# Side-chain variation in a nanobody against a phage protein

The target was a small, acidic phage protein from a bacterial source, possibly one domain of a larger chain. Its binding site consisted mainly of helices bearing both nonpolar and acidic side chains, together with a loop near the C-terminus.

Target sequence: MSDTLFDEAMLREIVANQLSERNPPHTTATLLRLTMKGMSRDEATDYIVCALAAELMAMEADGAPFNLERYQGFLDTLPEMPWADDEE

Starting nanobody (VHH) sequence: QVQLVESGGALVQPGGSLRLSCAASGGTVRFATMRWYRQAPGKEREWVAYIRPLLGSTSYEDSVKGRFTISRDDARNTVYLQMNSLKPEDTAVYYCAKKLGVASPDRDYSWGQGTQVTVSS

Backbone model:
Amino acid sequence: MSDTLFDEAMLREIVANQLSERNPPHTTATLLRLTMKGMSRDEATDYIVCALAAELMAMEADGAPFNLERYQGFLDTLPEMPWADDEE
Amino acid sequence: QVQLVESGGALVQPGGSLRLSCAASGGTVRFATMRWYRQAPGKEREWVAYIRPLLGSTSYEDSVKGRFTISRDDARNTVYLQMNSLKPEDTAVYYCAKKLGVASPDRDYSWGQGTQVTVSS
């Protein structure tokens, strides 16, 4: 178990830092896209936290460093989360 | 790294009830889809239920719908499967699962070791 990869408070802090610094800018663009479709800022942030968590899970499974392109791909699917839906 | 530990499996009579638990560590269950699967002897592992992240909407395999309920306790980082009106055909090892490496093709789930449920008179 690794508390540092999946601590909710830490995930939310990472997302907050991404938004305040606009780095990566894709995170801010995603927040804007979701809120323009009627989602509250808090709800949009929850979805972005899920995408960050997905990247951290992938890092852990691969033993690899943070993959920005993969993270951006997860963000692009929001509010859908195809990585989370597996009914087969 | 996510680790899942199932518990609560037992021998019960037909018509009985049982509650399974899946304690998760290394991952927050609120932000992931959590799943139950089961595998009877000589059969392929089959999906039973899942609970989606955040809002927690649920889905069930037809044969358990109305009898089984998946739920989540975010504070305990634990997923439950409440099984009512148990039948002999529900006899199986029950596994909690979480998808690994979401960007990789053909991604495996993270599985617990399973908990045995036996429904017999």

All structures and binding effects described here were computed, and none was measured. Residues are numbered sequentially along each chain, not by an antibody scheme. Target residues are always identified as such; all others belong to the nanobody.

## 1. Ala103→Tyr

Ala103, in the third binding loop (CDR3), made no steady contact with the target. Its mutation to tyrosine was a predicted loss for binding, so the starting design remained the current lead. The mutant could not be placed reliably on the target, leaving the cause uncertain.

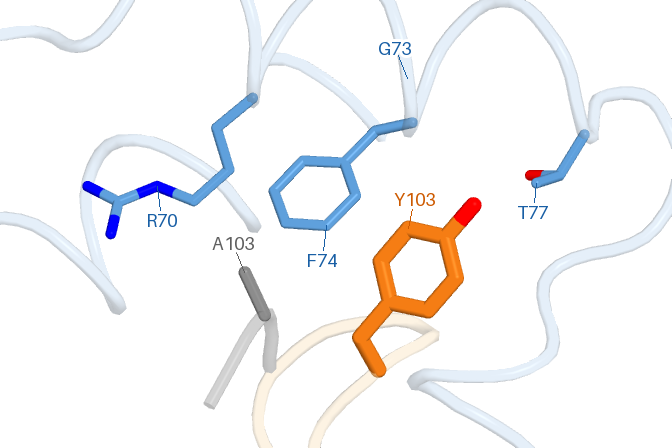
Ala103→Tyr overlaid on the earlier pose, with the old side chain gray, the new one orange, and target Arg70, Phe74 and Thr77 blue. Only one of the repeated predictions is pictured each time, with dashes for its possible hydrogen bonds; the text goes by what most predictions agree on, which may be fewer bonds.

## 2. Gly101→Leu/Val102→Ile

In CDR3, Gly101 grazed target Met57, Ala58 and Ala61, while Val102 rested against target Phe74 and Trp83. Scoring placed Gly101→Leu/Val102→Ile below the current lead in predicted binding. No dependable pose emerged. The larger side chains may have crowded the loop, but their effects could not be separated.

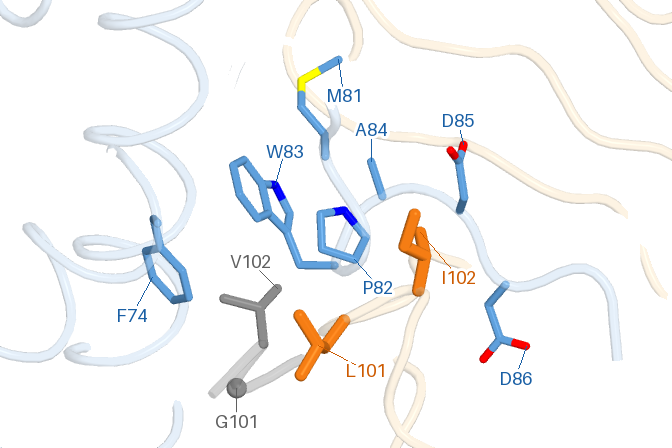
Gly101→Leu/Val102→Ile overlaid on the earlier pose, beside target Phe74 and Met81 through Asp86.

## 3. Ala32→Phe/Ser104→Pro

Neither Ala32 in CDR1 nor Ser104 in CDR3 touched the target consistently. The pair Ala32→Phe/Ser104→Pro merited a look because it greatly improved predicted binding, and both mutations were carried forward.

Phe32 packed against target Leu5, Phe6, Ala53 and Met57, whereas Pro104 made no steady contact. Elsewhere, Thr28 engaged target Glu8, and Val102 replaced Lys98 against target Met57. Covering a nonpolar patch with an aromatic ring was a plausible source of the gain, although proline may also have helped by stiffening CDR3.

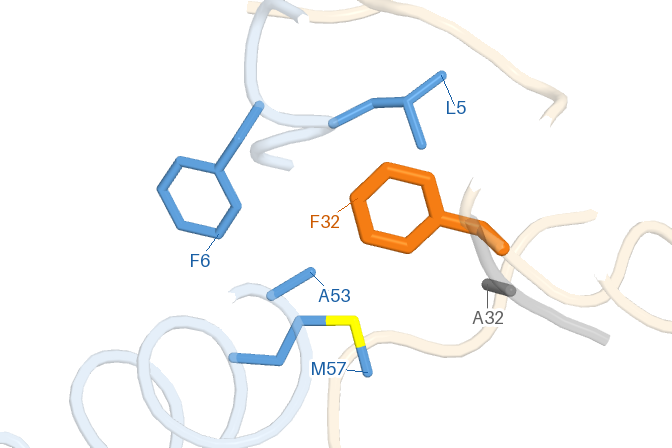
Ala32→Phe with target Leu5, Phe6, Ala53 and Met57.

## 4. Phe32→Ala/Leu54→Phe

Phe32 covered that nonpolar patch, and Leu54 in CDR2 lay against target Asp46, Tyr47 and Cys50. Phe32→Ala/Leu54→Phe amounted to a large loss for modelled binding. The mutant had no reliable pose. Removing the ring at position 32 probably mattered, though crowding at position 54 could have contributed.

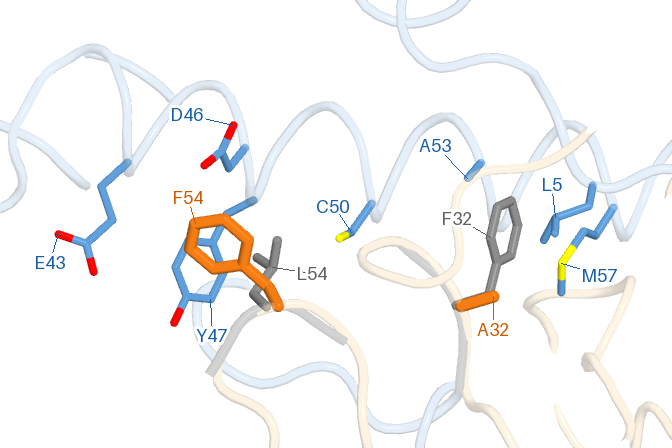
Phe32→Ala/Leu54→Phe overlaid on the earlier pose, with target Asp46, Tyr47, Cys50, Ala53 and Met57.

## 5. Gly101→Asn/Val102→Pro

Gly101 lightly touched target Met57 and Ala61, and Val102 nestled among target Ala54, Met57, Ala58 and Trp83. The calculation ranked Gly101→Asn/Val102→Pro below the current lead.

Asn101 lay against target Trp83 and hydrogen-bonded to its backbone, while Pro102 met target Ala58 and Phe74. These contacts may not have made up for the lost valine packing or for proline's restriction of the backbone.

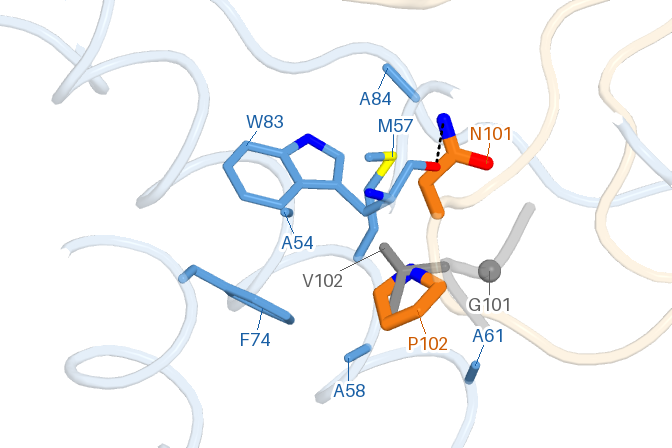
Gly101→Asn/Val102→Pro with target Ala54, Met57, Ala58, Phe74 and Trp83.

## 6. Gly27→Phe

Gly27 in CDR1 brushed target Leu5, Phe6 and Asp7. Gly27→Phe deserved attention because it strongly improved predicted binding, and this mutant became the current lead.

Phe27 only grazed target Phe6, although the backbone of Gln1 gained a hydrogen bond to target Asp3. These contacts did not explain so large a gain. Replacing a flexible glycine may have steadied CDR1.

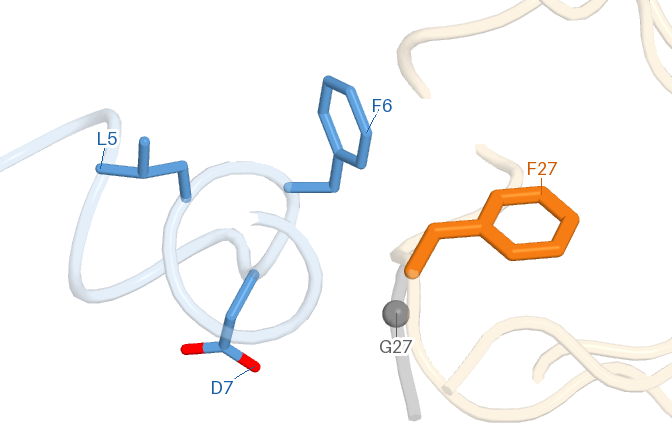
Gly27→Phe with target Leu5, Phe6 and Asp7.

## 7. Thr28→Tyr

Thr28 shared a backbone-to-backbone hydrogen bond with target Phe6; it also packed against target Glu8 and hydrogen-bonded to that residue's backbone. Tyrosine here was a large predicted loss for binding. Its pose was uncertain, but a bulky ring probably fitted poorly where the two backbones ran close together.

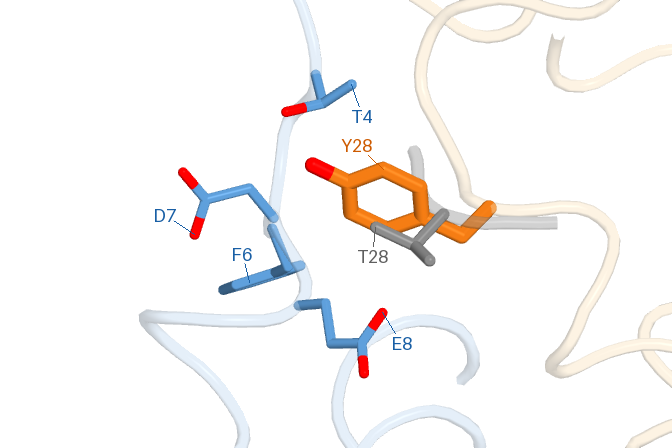
Thr28→Tyr with target Thr4, Phe6, Asp7 and Glu8.

## 8. Phe31→Gln/Arg35→Tyr/Gly101→Ala

Phe31 lay against target Glu8, Val49 and Cys50, Arg35 formed a salt bridge with target Asp86, and Gly101 skimmed target Met57 and Ala61. Scoring put the triple mutant far below the current lead in predicted binding. No trustworthy pose was obtained. Loss of the ring at position 31 and of the charge at position 35 were both plausible causes.

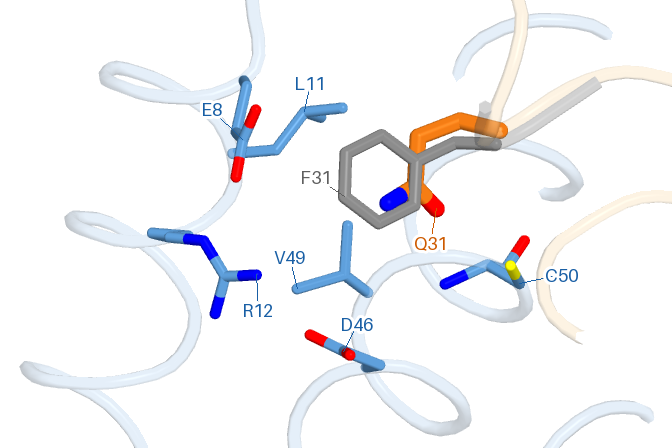
Phe31→Gln overlaid on the earlier pose, with target Glu8, Asp46, Val49 and Cys50.

## 9. Phe27→Gly/Phe31→Tyr

Phe27 grazed target Phe6, and Phe31 contacted target Glu8, Val49 and Cys50. Phe27→Gly/Phe31→Tyr merited a look because it impaired predicted binding.

Gly27 again brushed target Leu5 through Asp7. Tyr31 preserved the ring's packing and added hydrogen bonds to target Glu8 and Asp46, while Lys98 reached target Thr4 and Met57. Given mutant 6, the return to glycine probably outweighed these additions.

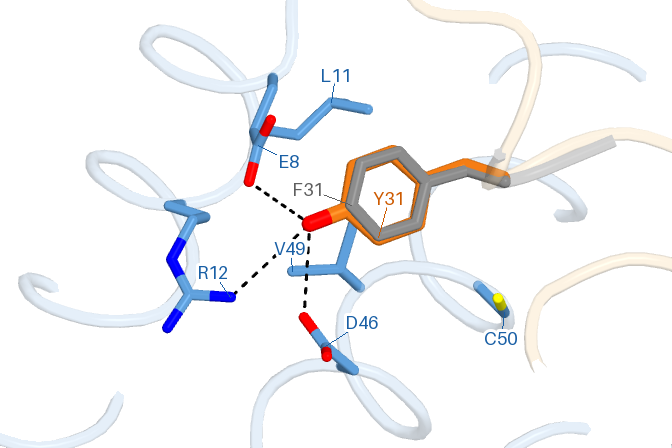
Phe31→Tyr with target Glu8, Asp46, Val49 and Cys50.

## 10. Thr28→Ile/Leu100→Lys/Gly101→Asn

Thr28 bonded to the target backbone at Phe6 and Glu8, while Leu100 and Gly101 lightly touched target Met57 and Ala61. Together, the three mutations were a loss for computed binding.

Ile28 packed against target Asp7, Glu8 and Leu11 without threonine's hydrogen bonds, and Gln1 lost its bond to target Asp3. Lys100 remained peripheral, and Asn101 settled against target Ala61. The missing hydrogen bonds may have contributed, but no mutation was isolated.

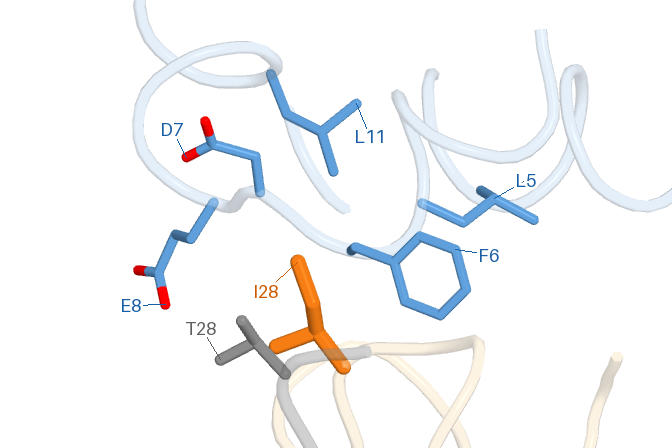
Thr28→Ile with target Phe6, Asp7, Glu8 and Leu11.

## 11. Phe27→Arg/Phe32→Leu/Arg52→Tyr

Phe27 bordered target Phe6, Phe32 covered target Phe6, Ala53 and Met57, and Arg52 in CDR2 formed a salt bridge with target Asp85. The calculation placed the triple mutant far below the current lead. No reliable pose was found. Removing both rings and a charge suited to the acidic loop may have weakened several parts of the interface at once.

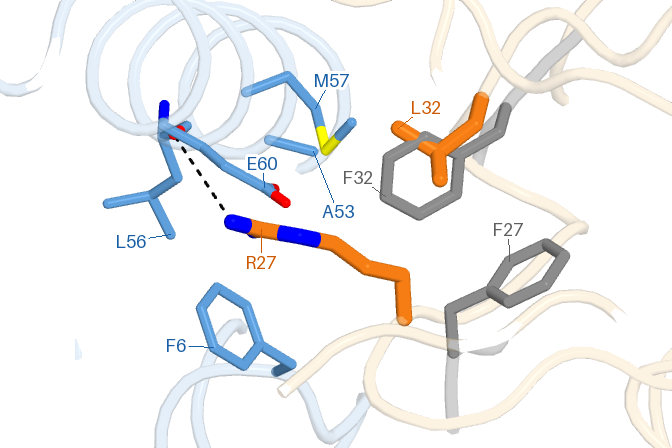
Phe27→Arg/Phe32→Leu with target Phe6, Ala53, Met57 and Glu60.

## 12. Phe32→Thr/Thr33→Ser/Leu100→Glu

Phe32 occupied its nonpolar patch, Thr33 hydrogen-bonded to the backbone of target Ala84, and Leu100 skimmed target Met57 and Ala61. This combination of mutations deserved attention because it severely impaired predicted binding.

Thr32 made no steady contact, whereas Ser33 kept the hydrogen bond and Glu100 grazed target Met57. Packing was also lost between Thr28 and target Glu8, and between Trp47 and target Glu88. The uncovered patch was a likely cause, perhaps compounded by adding negative charge near an acidic protein.

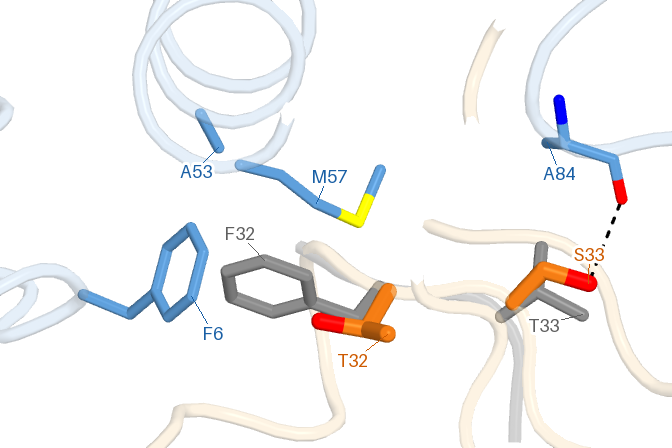
Phe32→Thr/Thr33→Ser with target Phe6, Ala53, Met57 and Ala84.

## 13. Thr28→Ile/Phe31→Tyr/Ala103→Glu

Thr28 bonded to target Phe6 and Glu8, Phe31 met target Glu8, Val49 and Cys50, and Ala103 had no steady partner. Mutating all three was essentially a non-event for predicted binding, and the current lead was retained.

Ile28 exchanged hydrogen bonds for packing along target Phe6 through Glu8. Tyr31 added a hydrogen bond to target Glu8 and contact with target Leu11, while Glu103 just reached target Arg70. Gains and losses may have cancelled.

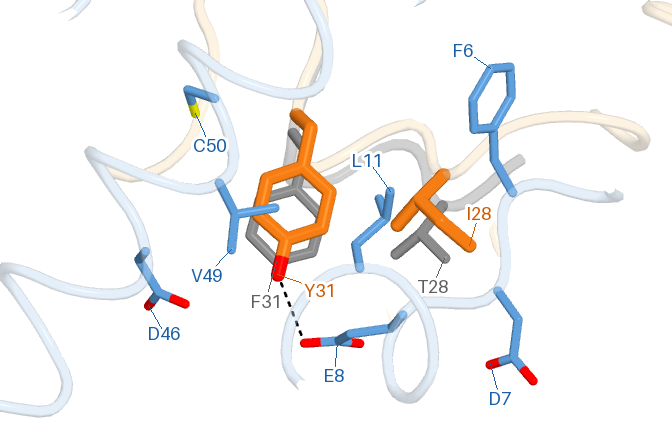
Thr28→Ile/Phe31→Tyr with target Phe6, Glu8, Leu11, Val49 and Cys50.

## 14. Gly26→Met/Leu55→Phe/Pro104→Tyr

Gly26 brushed target Asp3 and Phe6, Leu55 grazed target Tyr47, and Pro104 lacked a steady contact. Scoring placed the triple mutant below the current lead in predicted binding.

Met26 contacted target Asp3, Phe55 found no steady partner, and Tyr104 lay against target Phe74 and Trp83. The pose shifted: Leu100 gained target Ala54 and Met57, but Val102 lost target Ala54 and Trp83, and Gln1 lost its hydrogen bond. The new packing may have displaced a better arrangement.

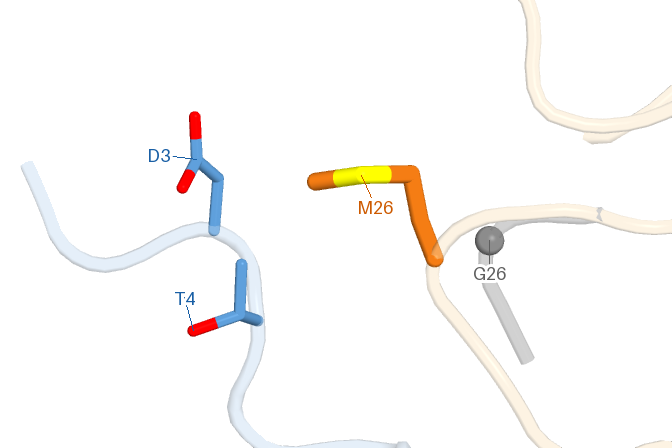
Gly26→Met with target Asp3 and Thr4.

## 15. Phe31→Tyr/Leu55→Lys/Gly101→Asn

Phe31 rested on target Glu8, Val49 and Cys50, Leu55 grazed target Tyr47, and Gly101 skimmed target Met57 and Ala61. The triple mutant merited a look because it improved predicted binding, and it became the current lead.

Tyr31 retained the ring's packing and hydrogen-bonded to target Glu8 and Asp46. Lys55 lightly touched target Glu43 and Tyr47, and Asn101 packed against target Ala61. A hydroxyl and a positive charge plausibly suited the acidic surroundings, but the credit belonged to the combination: Tyr31 and Asn101 had each also appeared in lower-ranked mutants.

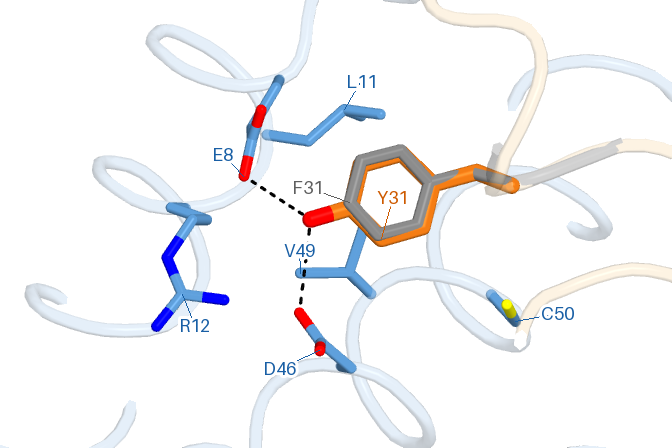
Phe31→Tyr with target Glu8, Asp46, Val49 and Cys50.

## 16. Leu100→Trp/Val102→Ile

Leu100 bordered target Met57 and Ala61, while Val102 sat among target Ala54, Met57 and Trp83. Leu100→Trp/Val102→Ile was a large loss for modelled binding.

Trp100 took over target Ala54 and Met57, Ile102 met target Phe74 instead, and Asn101 lost target Ala61. The added bulk may have pushed CDR3 out of a closer fit.

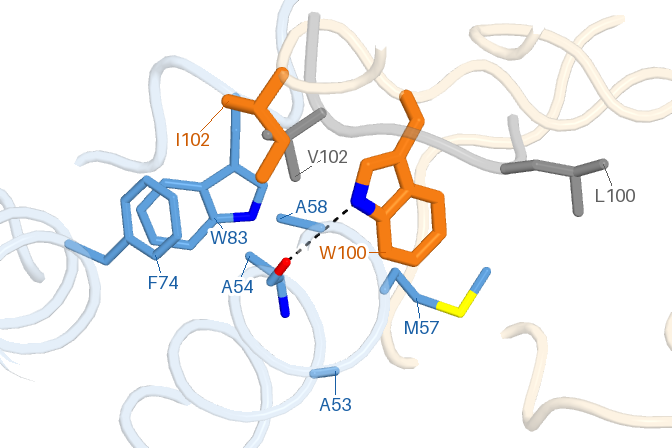
Leu100→Trp/Val102→Ile with target Ala54, Met57, Phe74 and Trp83.

## 17. Tyr31→Asn/Pro53→Ser/Asp108→Phe

Tyr31 bonded to target Glu8 and Asp46 and covered target Val49 and Cys50. Pro53 lay against target Met81 and Ala84, and Asp108 had no steady contact. The calculation ranked the triple mutant far below the current lead.

The nanobody adopted a different pose, with Asn31 against target Asp46 and Tyr47 and Ser53 disengaged. Phe108 met target Phe6, Asp7, Leu11, Ala53 and Met57, overlapping the patch used by Phe32. A competing ring, combined with lost packing, may have encouraged this orientation.

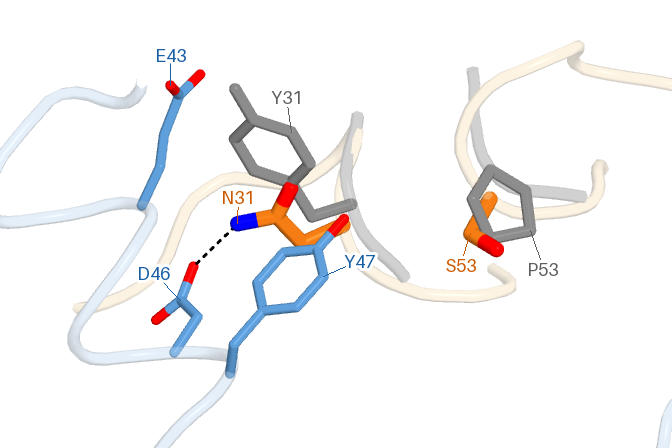
Tyr31→Asn/Pro53→Ser, with the earlier nanobody overlaid on the new pose beside target Glu43, Asp46 and Tyr47.

## The final design and the target's preferences

Mutant 15 was the best overall, with predicted binding far better than that of the start. It carried Gly27→Phe/Phe31→Tyr/Ala32→Phe/Leu55→Lys/Gly101→Asn/Ser104→Pro.

Final sequence: QVQLVESGGALVQPGGSLRLSCAASGFTVRYFTMRWYRQAPGKEREWVAYIRPLKGSTSYEDSVKGRFTISRDDARNTVYLQMNSLKPEDTAVYYCAKKLNVAPPDRDYSWGQGTQVTVSS

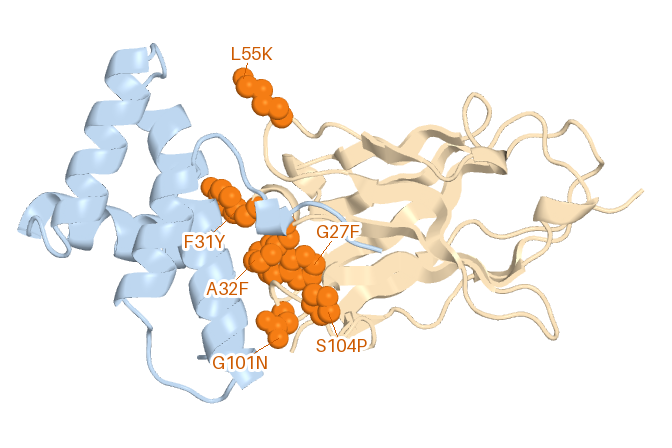
The final complex, with the target pale blue, the nanobody pale orange and the side chains that differ from the start as orange spheres.

The predictions favored an aromatic CDR1: phenylalanine at 32 over target Phe6, Ala53 and Met57, a ring at 31 (tyrosine could also bond to the nearby carboxylates), and phenylalanine over glycine at 27. Small hydroxyl-bearing residues at 28 and 33 bonded to the target backbone. Arg35 and Arg52 complemented target Asp86 and Asp85, while Pro53, Leu54 and Val102 supplied compact nonpolar packing. Most of these preferences were inferred from contacts and combined mutations.

The predictions disfavored tyrosine at 28 or 103. They also disfavored every combination that removed the ring at 27, 31 or 32, replaced Val102, or gave up Arg35 or Arg52, as well as those in which a new CDR3 ring took over a target surface that the nanobody already covered.